# Designing a nanobody against a DUF6968 protein

The target is a DUF6968 domain-containing protein from Pseudomonadota.

Target sequence: MIETPFVDRRFELDGGELIVRFFAPSKAPGGEFQCPYVIGWPEREVRRYACGEDGLQALMLAMRTVHSDLVESDAYKAGRLTWCDQADLDLPPTWGVGPLYDRPPQP

Starting nanobody, numbered sequentially like the target: QVQLVESGGGLVQPGGSLRLSCAASRSISSFLIMGWYRQAPGKERESVASHFRSGRTEYADSVKGRFTISRDNAKNTVYLQMNSLKPEDTAVYYCTTKGNYGEGPSWGQGTQVTVSS

Modelled complex:
Amino acid sequence: MIETPFVDRRFELDGGELIVRFFAPSKAPGGEFQCPYVIGWPEREVRRYACGEDGLQALMLAMRTVHSDLVESDAYKAGRLTWCDQADLDLPPTWGVGPLYDRPPQP
Amino acid sequence: QVQLVESGGGLVQPGGSLRLSCAASRSISSFLIMGWYRQAPGKERESVASHFRSGRTEYADSVKGRFTISRDNAKNTVYLQMNSLKPEDTAVYYCTTKGNYGEGPSWGQGTQVTVSS
């Protein structure tokens, strides 16, 4: 069903990595867009999807849900999960404003 | 978990009208989509009409112009007005809800609509 990820991100986890994959949003029979994603925890993959009014909303919500799941994990709370060596995972809704950007935060 | 209860089904002659109702056990304003599916004997369940939080609606080609979906958020109820009914509309109609987060949709128990002479 899901062939190739649209985008992915590799997080640092316990000296290795956690890979999160997002797949291209598509329109379901009910008219909503669905964005599948996979969180590649070492012990098991978590396969889910988010839904939106359009593909962009579905994708943004998929990233937002991943963000929530990651920060609530034991690994994150213990400081063992980072992105580019920072605790800020740069995922919605608080993305695009950290030290990895040359533009200052907006209000 | 939301509970959904459909009503308004029944036997009607071709060309007739029915209005289906779906009462939800909690606020429907928080769902991305409230919709109606139907399943005729020996066929897969198919989408009939959807009403989105934004107000957008979607209809199966086979019912466009004949069916109208609407919500009443104050009553936690979604409606399907079915006009110009045809024998091909005979099915069990299911109310459904879906949120943004990909958990499977919630379904009602269904209400039978039979269009026959």

Every structure and binding outcome here comes from computation, not measurement.

## The binder's loops around target Cys51 and Glu53

If you try Leu32Asp/Lys98Leu in the binder, what predicted outcome would you anticipate?

Result: A large decline. Originally, Leu32 in CDR1 rests on target Cys51, Gly52 and Glu53, while Lys98 in CDR3 salt-bridges target Glu32 and hydrogen-bonds to Tyr49. The variant cannot be placed reliably, perhaps because it adds an acid and removes a base beside an acidic patch.

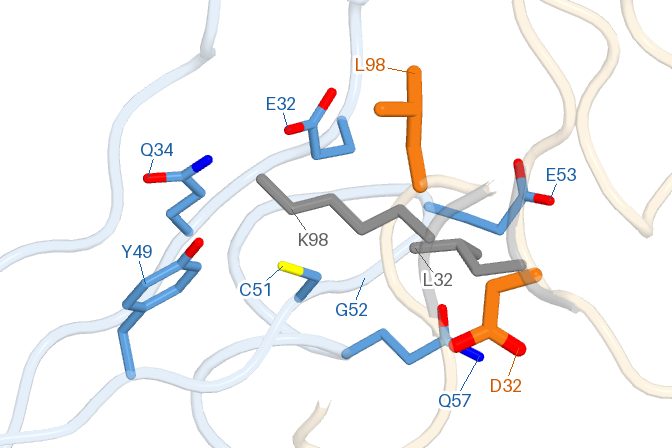
Leu32Asp/Lys98Leu is overlaid on the earlier pose near target Glu32, Cys51 and Glu53, with old side chains gray, new ones orange and target residues blue. Throughout, dashed lines are the polar contacts of just the one model drawn; the text goes by what most predictions agree on, which may be fewer bonds.

Can Phe52Arg/Gly99Lys be regarded as beneficial for predicted engagement of the target?

Result: No, it is strongly detrimental. Phe52 in CDR2 covers target Gly31, Glu32 and Glu53, whereas Gly99 in CDR3 only grazes Cys51. No dependable pose emerges, so simply adding positive charge near these glutamates seems insufficient.

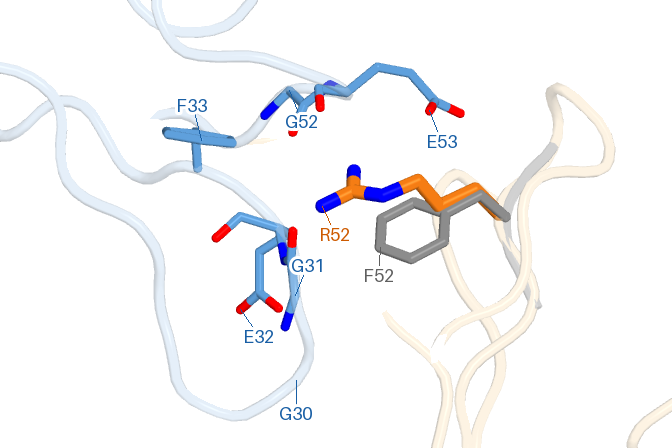
Phe52Arg is overlaid on the earlier pose beside target Gly31, Glu32 and Glu53.

Is predicted binding enhanced by Arg53Ser/Asn100Asp/Tyr101Leu?

Result: No, it is diminished. The binder's Arg53 in CDR2 is peripheral, but Asn100 hydrogen-bonds to the backbone of target Cys51, and Tyr101 leans on helical Thr65. Aspartate lacks asparagine's side-chain hydrogen-bond donor, a possible cost, although the uncertain pose leaves the cause open.

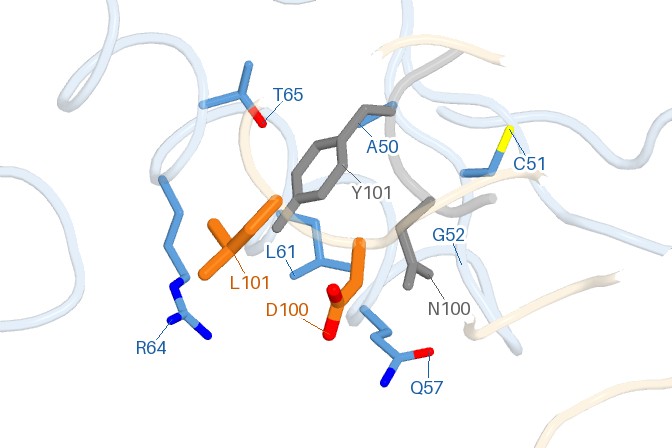
Asn100Asp/Tyr101Leu is shown with target Cys51, Leu61 and Thr65.

Does Lys98Trp/Asn100Val do anything to modelled binding?

Result: Yes, it weakens it. Trp98 touches target Cys51 but loses lysine's salt bridge and hydrogen bond, while Val100 gives up the bonds to Cys51. The nanobody shifts: its Ile33 replaces Leu32 against Cys51 and Gly52, and its Tyr37 bonds to target Glu32. These substitutes apparently fail to compensate.

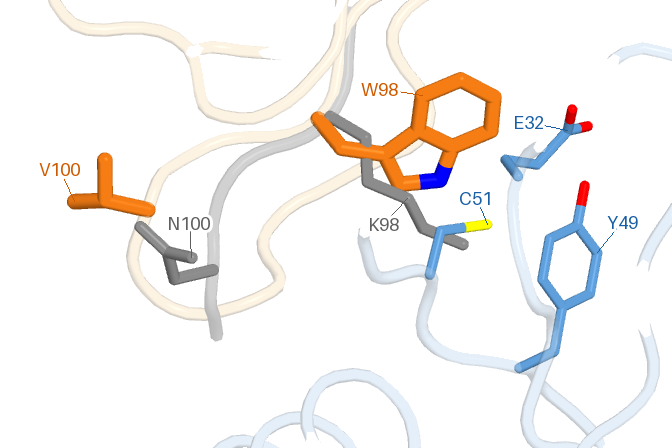
Lys98Trp/Asn100Val is shown near target Glu32, Tyr49 and Cys51, with the old binder laid onto the new pose.

What would you expect Leu32Ile/Arg56Ser to do to predicted binding?

Result: A decline, with no trustworthy pose. Arg56 in CDR2 salt-bridges target Glu53 and bonds to its backbone, which short, neutral serine is unlikely to reproduce. Isoleucine's earlier branching might also fit the patch under Leu32 less well.

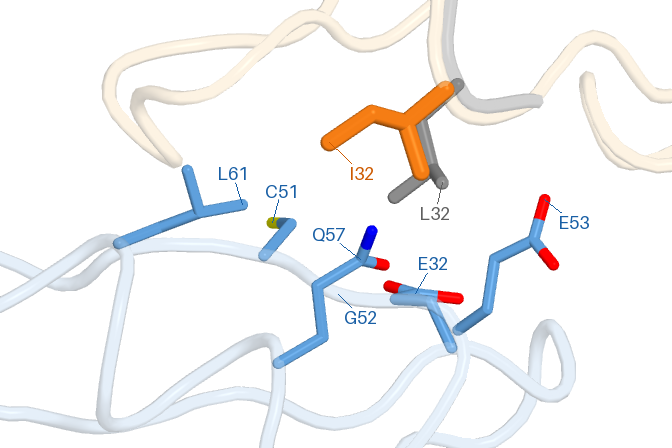
Leu32Ile is shown beside target Cys51, Gly52 and Glu53.

Is Leu32Phe/Ile33Leu beneficial for predicted engagement?

Result: Yes, it is, and this variant becomes the working design. Phe32 keeps leucine's contacts and also reaches target Glu32, while position 33 stays marginal and the binder's Ser54 loses its backbone bond to Glu53. A flat ring plausibly suits the surface around target Gly52, though neither mutation is tested alone.

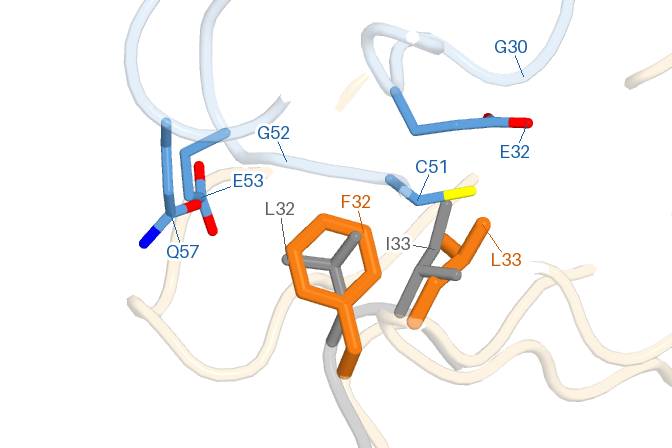
Leu32Phe/Ile33Leu is shown with target Glu32, Cys51, Gly52 and Glu53.

Does Phe52His/Arg56Tyr/Tyr101Thr enhance modelled binding?

Result: No, it is greatly diminished, and the placement becomes uncertain. The mutations shrink the ring over target Gly31 and Glu32, remove the charge that pairs with Glu53, and shorten Tyr101, which in the working design rests on target Leu61. Any of these could contribute.

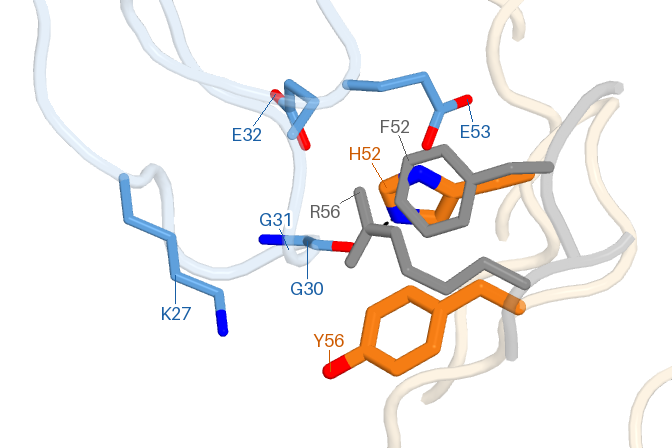
Phe52His/Arg56Tyr is shown near target Lys27, Gly31, Glu32 and Glu53.

Does Phe32Tyr alone change predicted binding at all?

Result: Yes, it weakens it. Tyrosine gains hydrogen bonds to target Gly52 and Glu53 but stops packing on Glu32. Meanwhile, the binder's Phe52 loses its packing on Glu53, and Arg56 its bond to that residue's backbone. The added hydroxyl seems to disturb its neighbours, so new hydrogen bonds need not bring a net gain.

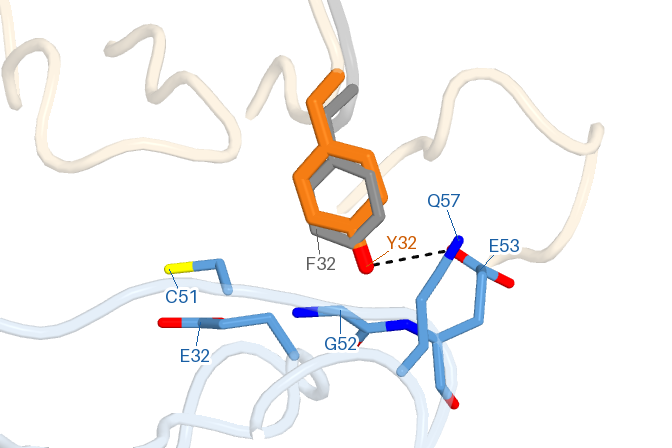
Phe32Tyr is shown with target Glu32, Gly52 and Glu53.

## The target's helix and the neighbouring strands

If you try Ser54Arg/Gly99Tyr/Tyr101Arg, what do you anticipate from the prediction?

Result: A steep decline. Arg54 in CDR2 loses serine's hydrogen bond to target Glu53, Tyr99 gains no real contact, and the binder's Lys98 stops packing on Cys51. Arg101 leaves target Leu61 and sits near Arg64, where like charges probably repel.

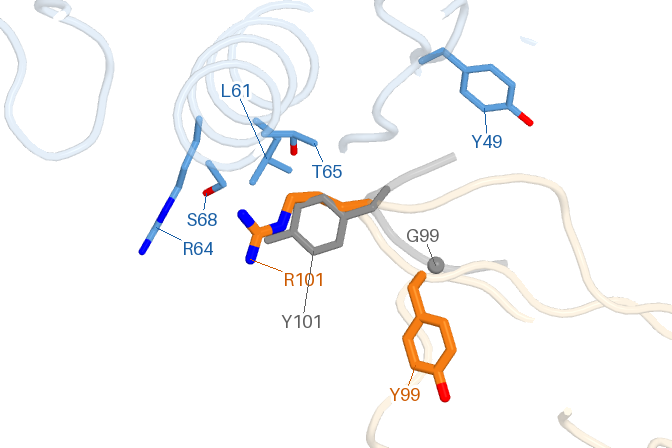
Gly99Tyr/Tyr101Arg is shown near target Tyr49, Leu61 and Arg64.

Can Tyr101Leu by itself be regarded as beneficial in the model?

Result: No, it is inconsequential and is not kept. Leucine gives up packing on target Leu61 and merely brushes Tyr49, Ala50 and Thr65. The ring therefore seems dispensable, which hints that the earlier decline with Arg53Ser/Asn100Asp/Tyr101Leu came from the other mutations.

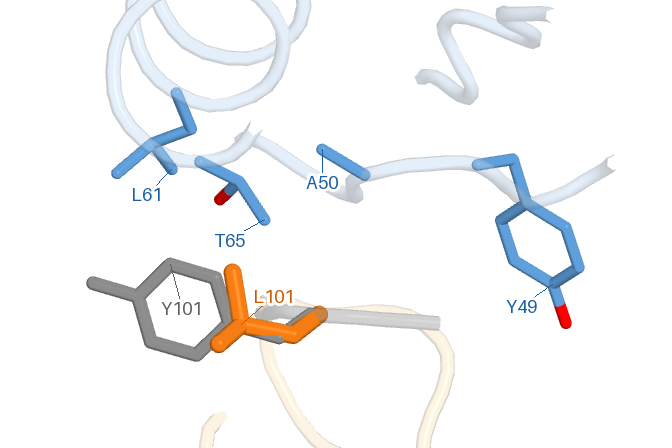
Tyr101Leu is shown with target Tyr49, Ala50, Leu61 and Thr65.

Is predicted binding enhanced by Phe32Asn/Ser50Gln?

Result: No, it falls sharply, and no convincing complex forms. Asparagine offers little to replace the ring lying across target Cys51 to Glu53. Ser50 in CDR2 bonds to the backbone of target Gly30, where a longer glutamine may not fit.

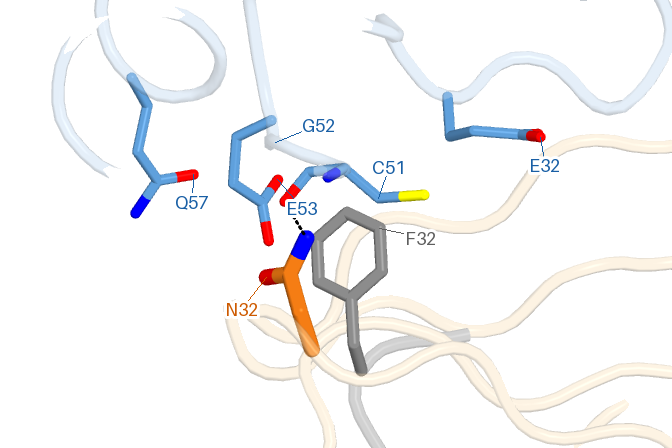
Phe32Asn is shown beside target Glu32, Cys51, Gly52 and Glu53.

Does Ser50Glu/Phe52Asn/Gly102Val do anything to computed binding?

Result: Yes, it weakens it greatly, leaving the pose unresolved. An acid replaces the serine that bonds to target Gly30, the Phe52 ring disappears, and a branched side chain enters CDR3 beside target Tyr49. Crowding and lost packing are both plausible causes.

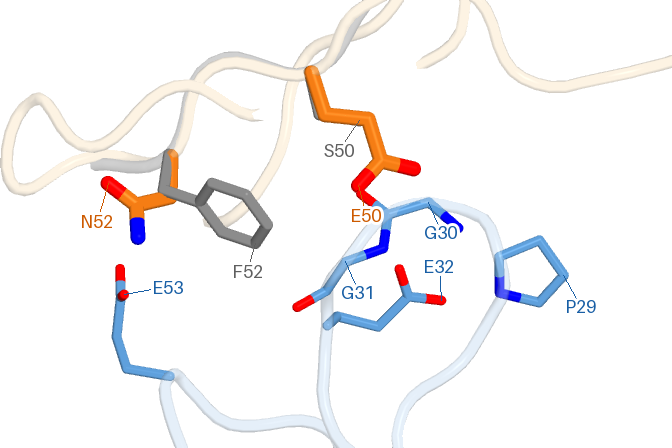
Ser50Glu/Phe52Asn is overlaid on the earlier pose near target Gly30, Gly31 and Glu32.

What predicted outcome would you anticipate for Asn100Gln?

Result: An improvement, which is carried into the working design. Glutamine preserves asparagine's bonds to the backbone of target Cys51 and its packing on Leu61. It also packs against Cys51 and hydrogen-bonds to Gln57 in the helix. The extra methylene apparently helps it span strand and helix.

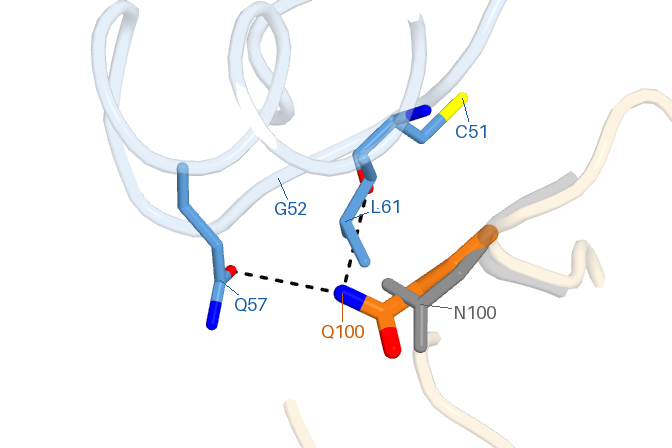
Asn100Gln is shown with target Cys51, Gln57 and Leu61.

Is Gln100Met beneficial for modelled engagement?

Result: No, it makes essentially no difference, so glutamine stays. Methionine retains the backbone pairing with target Cys51 and packs on Gln57 and Leu61, but loses the side-chain hydrogen bonds. The binder's Leu33 also loses its packing on target Glu32. Reach may thus matter more than polarity at position 100.

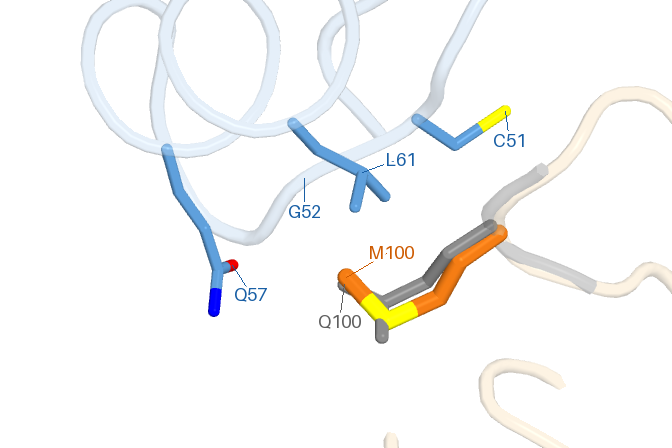
Gln100Met is shown with target Cys51, Gln57 and Leu61.

## The target's Pro29–Gly31 turn and Arg48–Tyr49 strand

Does Glu58Phe/Gly99Ser/Gly102Asp enhance predicted binding?

Result: Yes, and all three mutations enter the working design. Phe58 in CDR2 trades a salt bridge with target Lys27 for packing across Lys27, Gly30 and Gly31. Asp102 packs on target Arg48 and Tyr49 and hydrogen-bonds to the Tyr49 backbone, while Ser99 remains marginal. The binder's framework Ser47 also gains a bond to the backbone of target Pro29. Broader contact at both edges probably helps, but the credit cannot be divided.

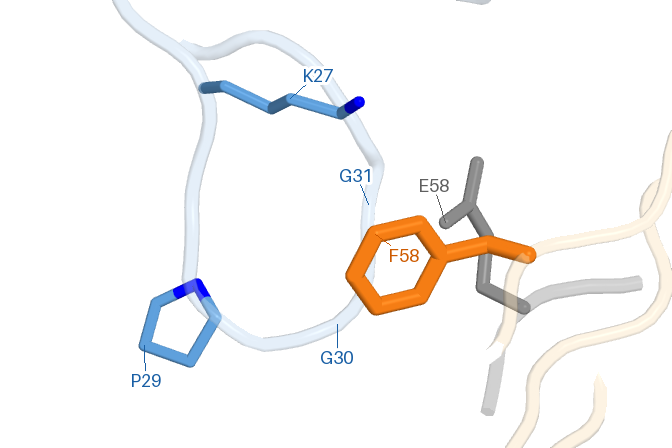
Glu58Phe is shown with target Lys27, Pro29, Gly30 and Gly31.

Does Gln100Met/Asp102Trp/Glu103Ala alter modelled binding?

Result: Yes, it weakens it. Met100 behaves as before. Trp102 keeps the packing and backbone pairing but loses aspartate's additional bond to target Tyr49, and Ala103 loses glutamate's faint contact there. Since methionine alone was neutral earlier, removing the acids near target Arg48 is the likelier cause, although neither formed a salt bridge.

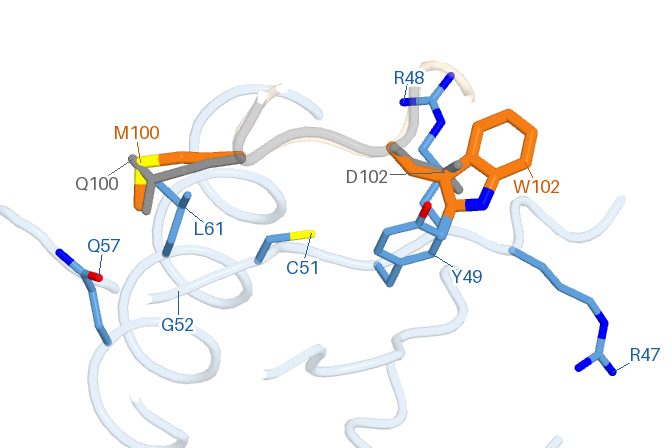
Gln100Met/Asp102Trp is shown near target Arg48, Tyr49, Cys51 and Gln57.

If you try Leu33Phe/Phe52Ala, what would you expect of predicted binding?

Result: A large decline. Phe33 extends leucine's contact with target Glu32 to Gly31, but Ala52 abandons both and scarcely reaches Glu53. The binder's Ser47, Arg56 and Lys98 also lose hydrogen bonds to target Pro29, Gly31 and Tyr49, respectively. A ring at position 33 apparently cannot stand in for one at 52.

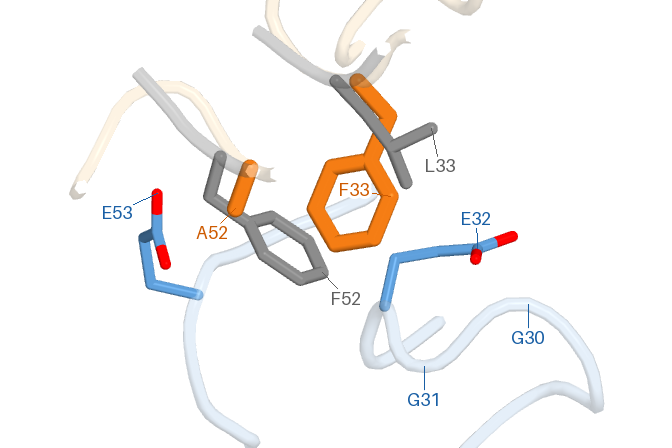
Leu33Phe/Phe52Ala is shown with target Gly31, Glu32 and Glu53.

## What this target wants from a binder

The best design carries Leu32Phe/Ile33Leu/Glu58Phe/Gly99Ser/Asn100Gln/Gly102Asp. It is predicted to bind far better than the starting nanobody, with a confidently modelled interface.

Final sequence: QVQLVESGGGLVQPGGSLRLSCAASRSISSFFLMGWYRQAPGKERESVASHFRSGRTFYADSVKGRFTISRDNAKNTVYLQMNSLKPEDTAVYYCTTKSQYDEGPSWGQGTQVTVSS

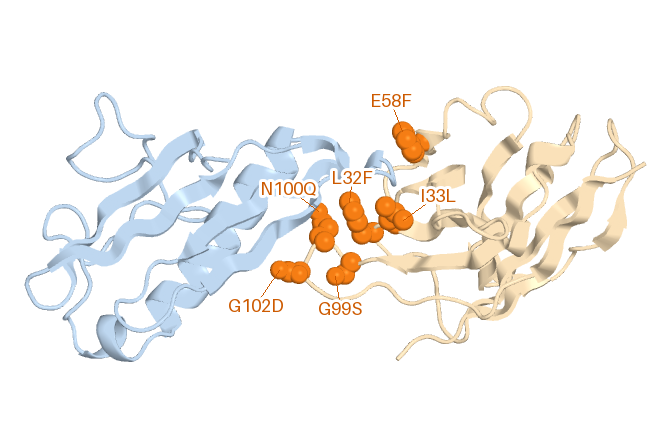
The final complex shows the target in pale blue, the binder in pale orange and the mutated side chains as orange spheres.

The predictions favor flat, nonpolar rings over the target's glycine-containing surfaces: binder Phe32 on Cys51 to Glu53, Phe52 on Gly31, Glu32 and Glu53, and Phe58 on Lys27, Gly30 and Gly31. Around these rings, they favor keeping the binder's polar contacts, with Ser47 and Ser50 bonding to the backbone of target Pro29 and Gly30, and Ser54 and Arg56 holding target Glu53.

In CDR3, the models favor backbone pairing with target Tyr49 and Cys51, supported by Lys98 and Asp102 against Tyr49. Binder position 100 does best with a long, unbranched side chain, glutamine or methionine, that reaches the helix. Position 101 accepts either tyrosine or leucine.

The clearest thing to avoid is a hydroxyl on the binder's Phe32 ring. Replacing Phe52, Arg56 or Lys98, putting a small polar residue at 32, enlarging Ser50, adding bulk at 99, or placing a positive charge near target Arg64 also accompanies weaker predicted binding. Those changes appear only in combinations, so each is a caution rather than an isolated effect.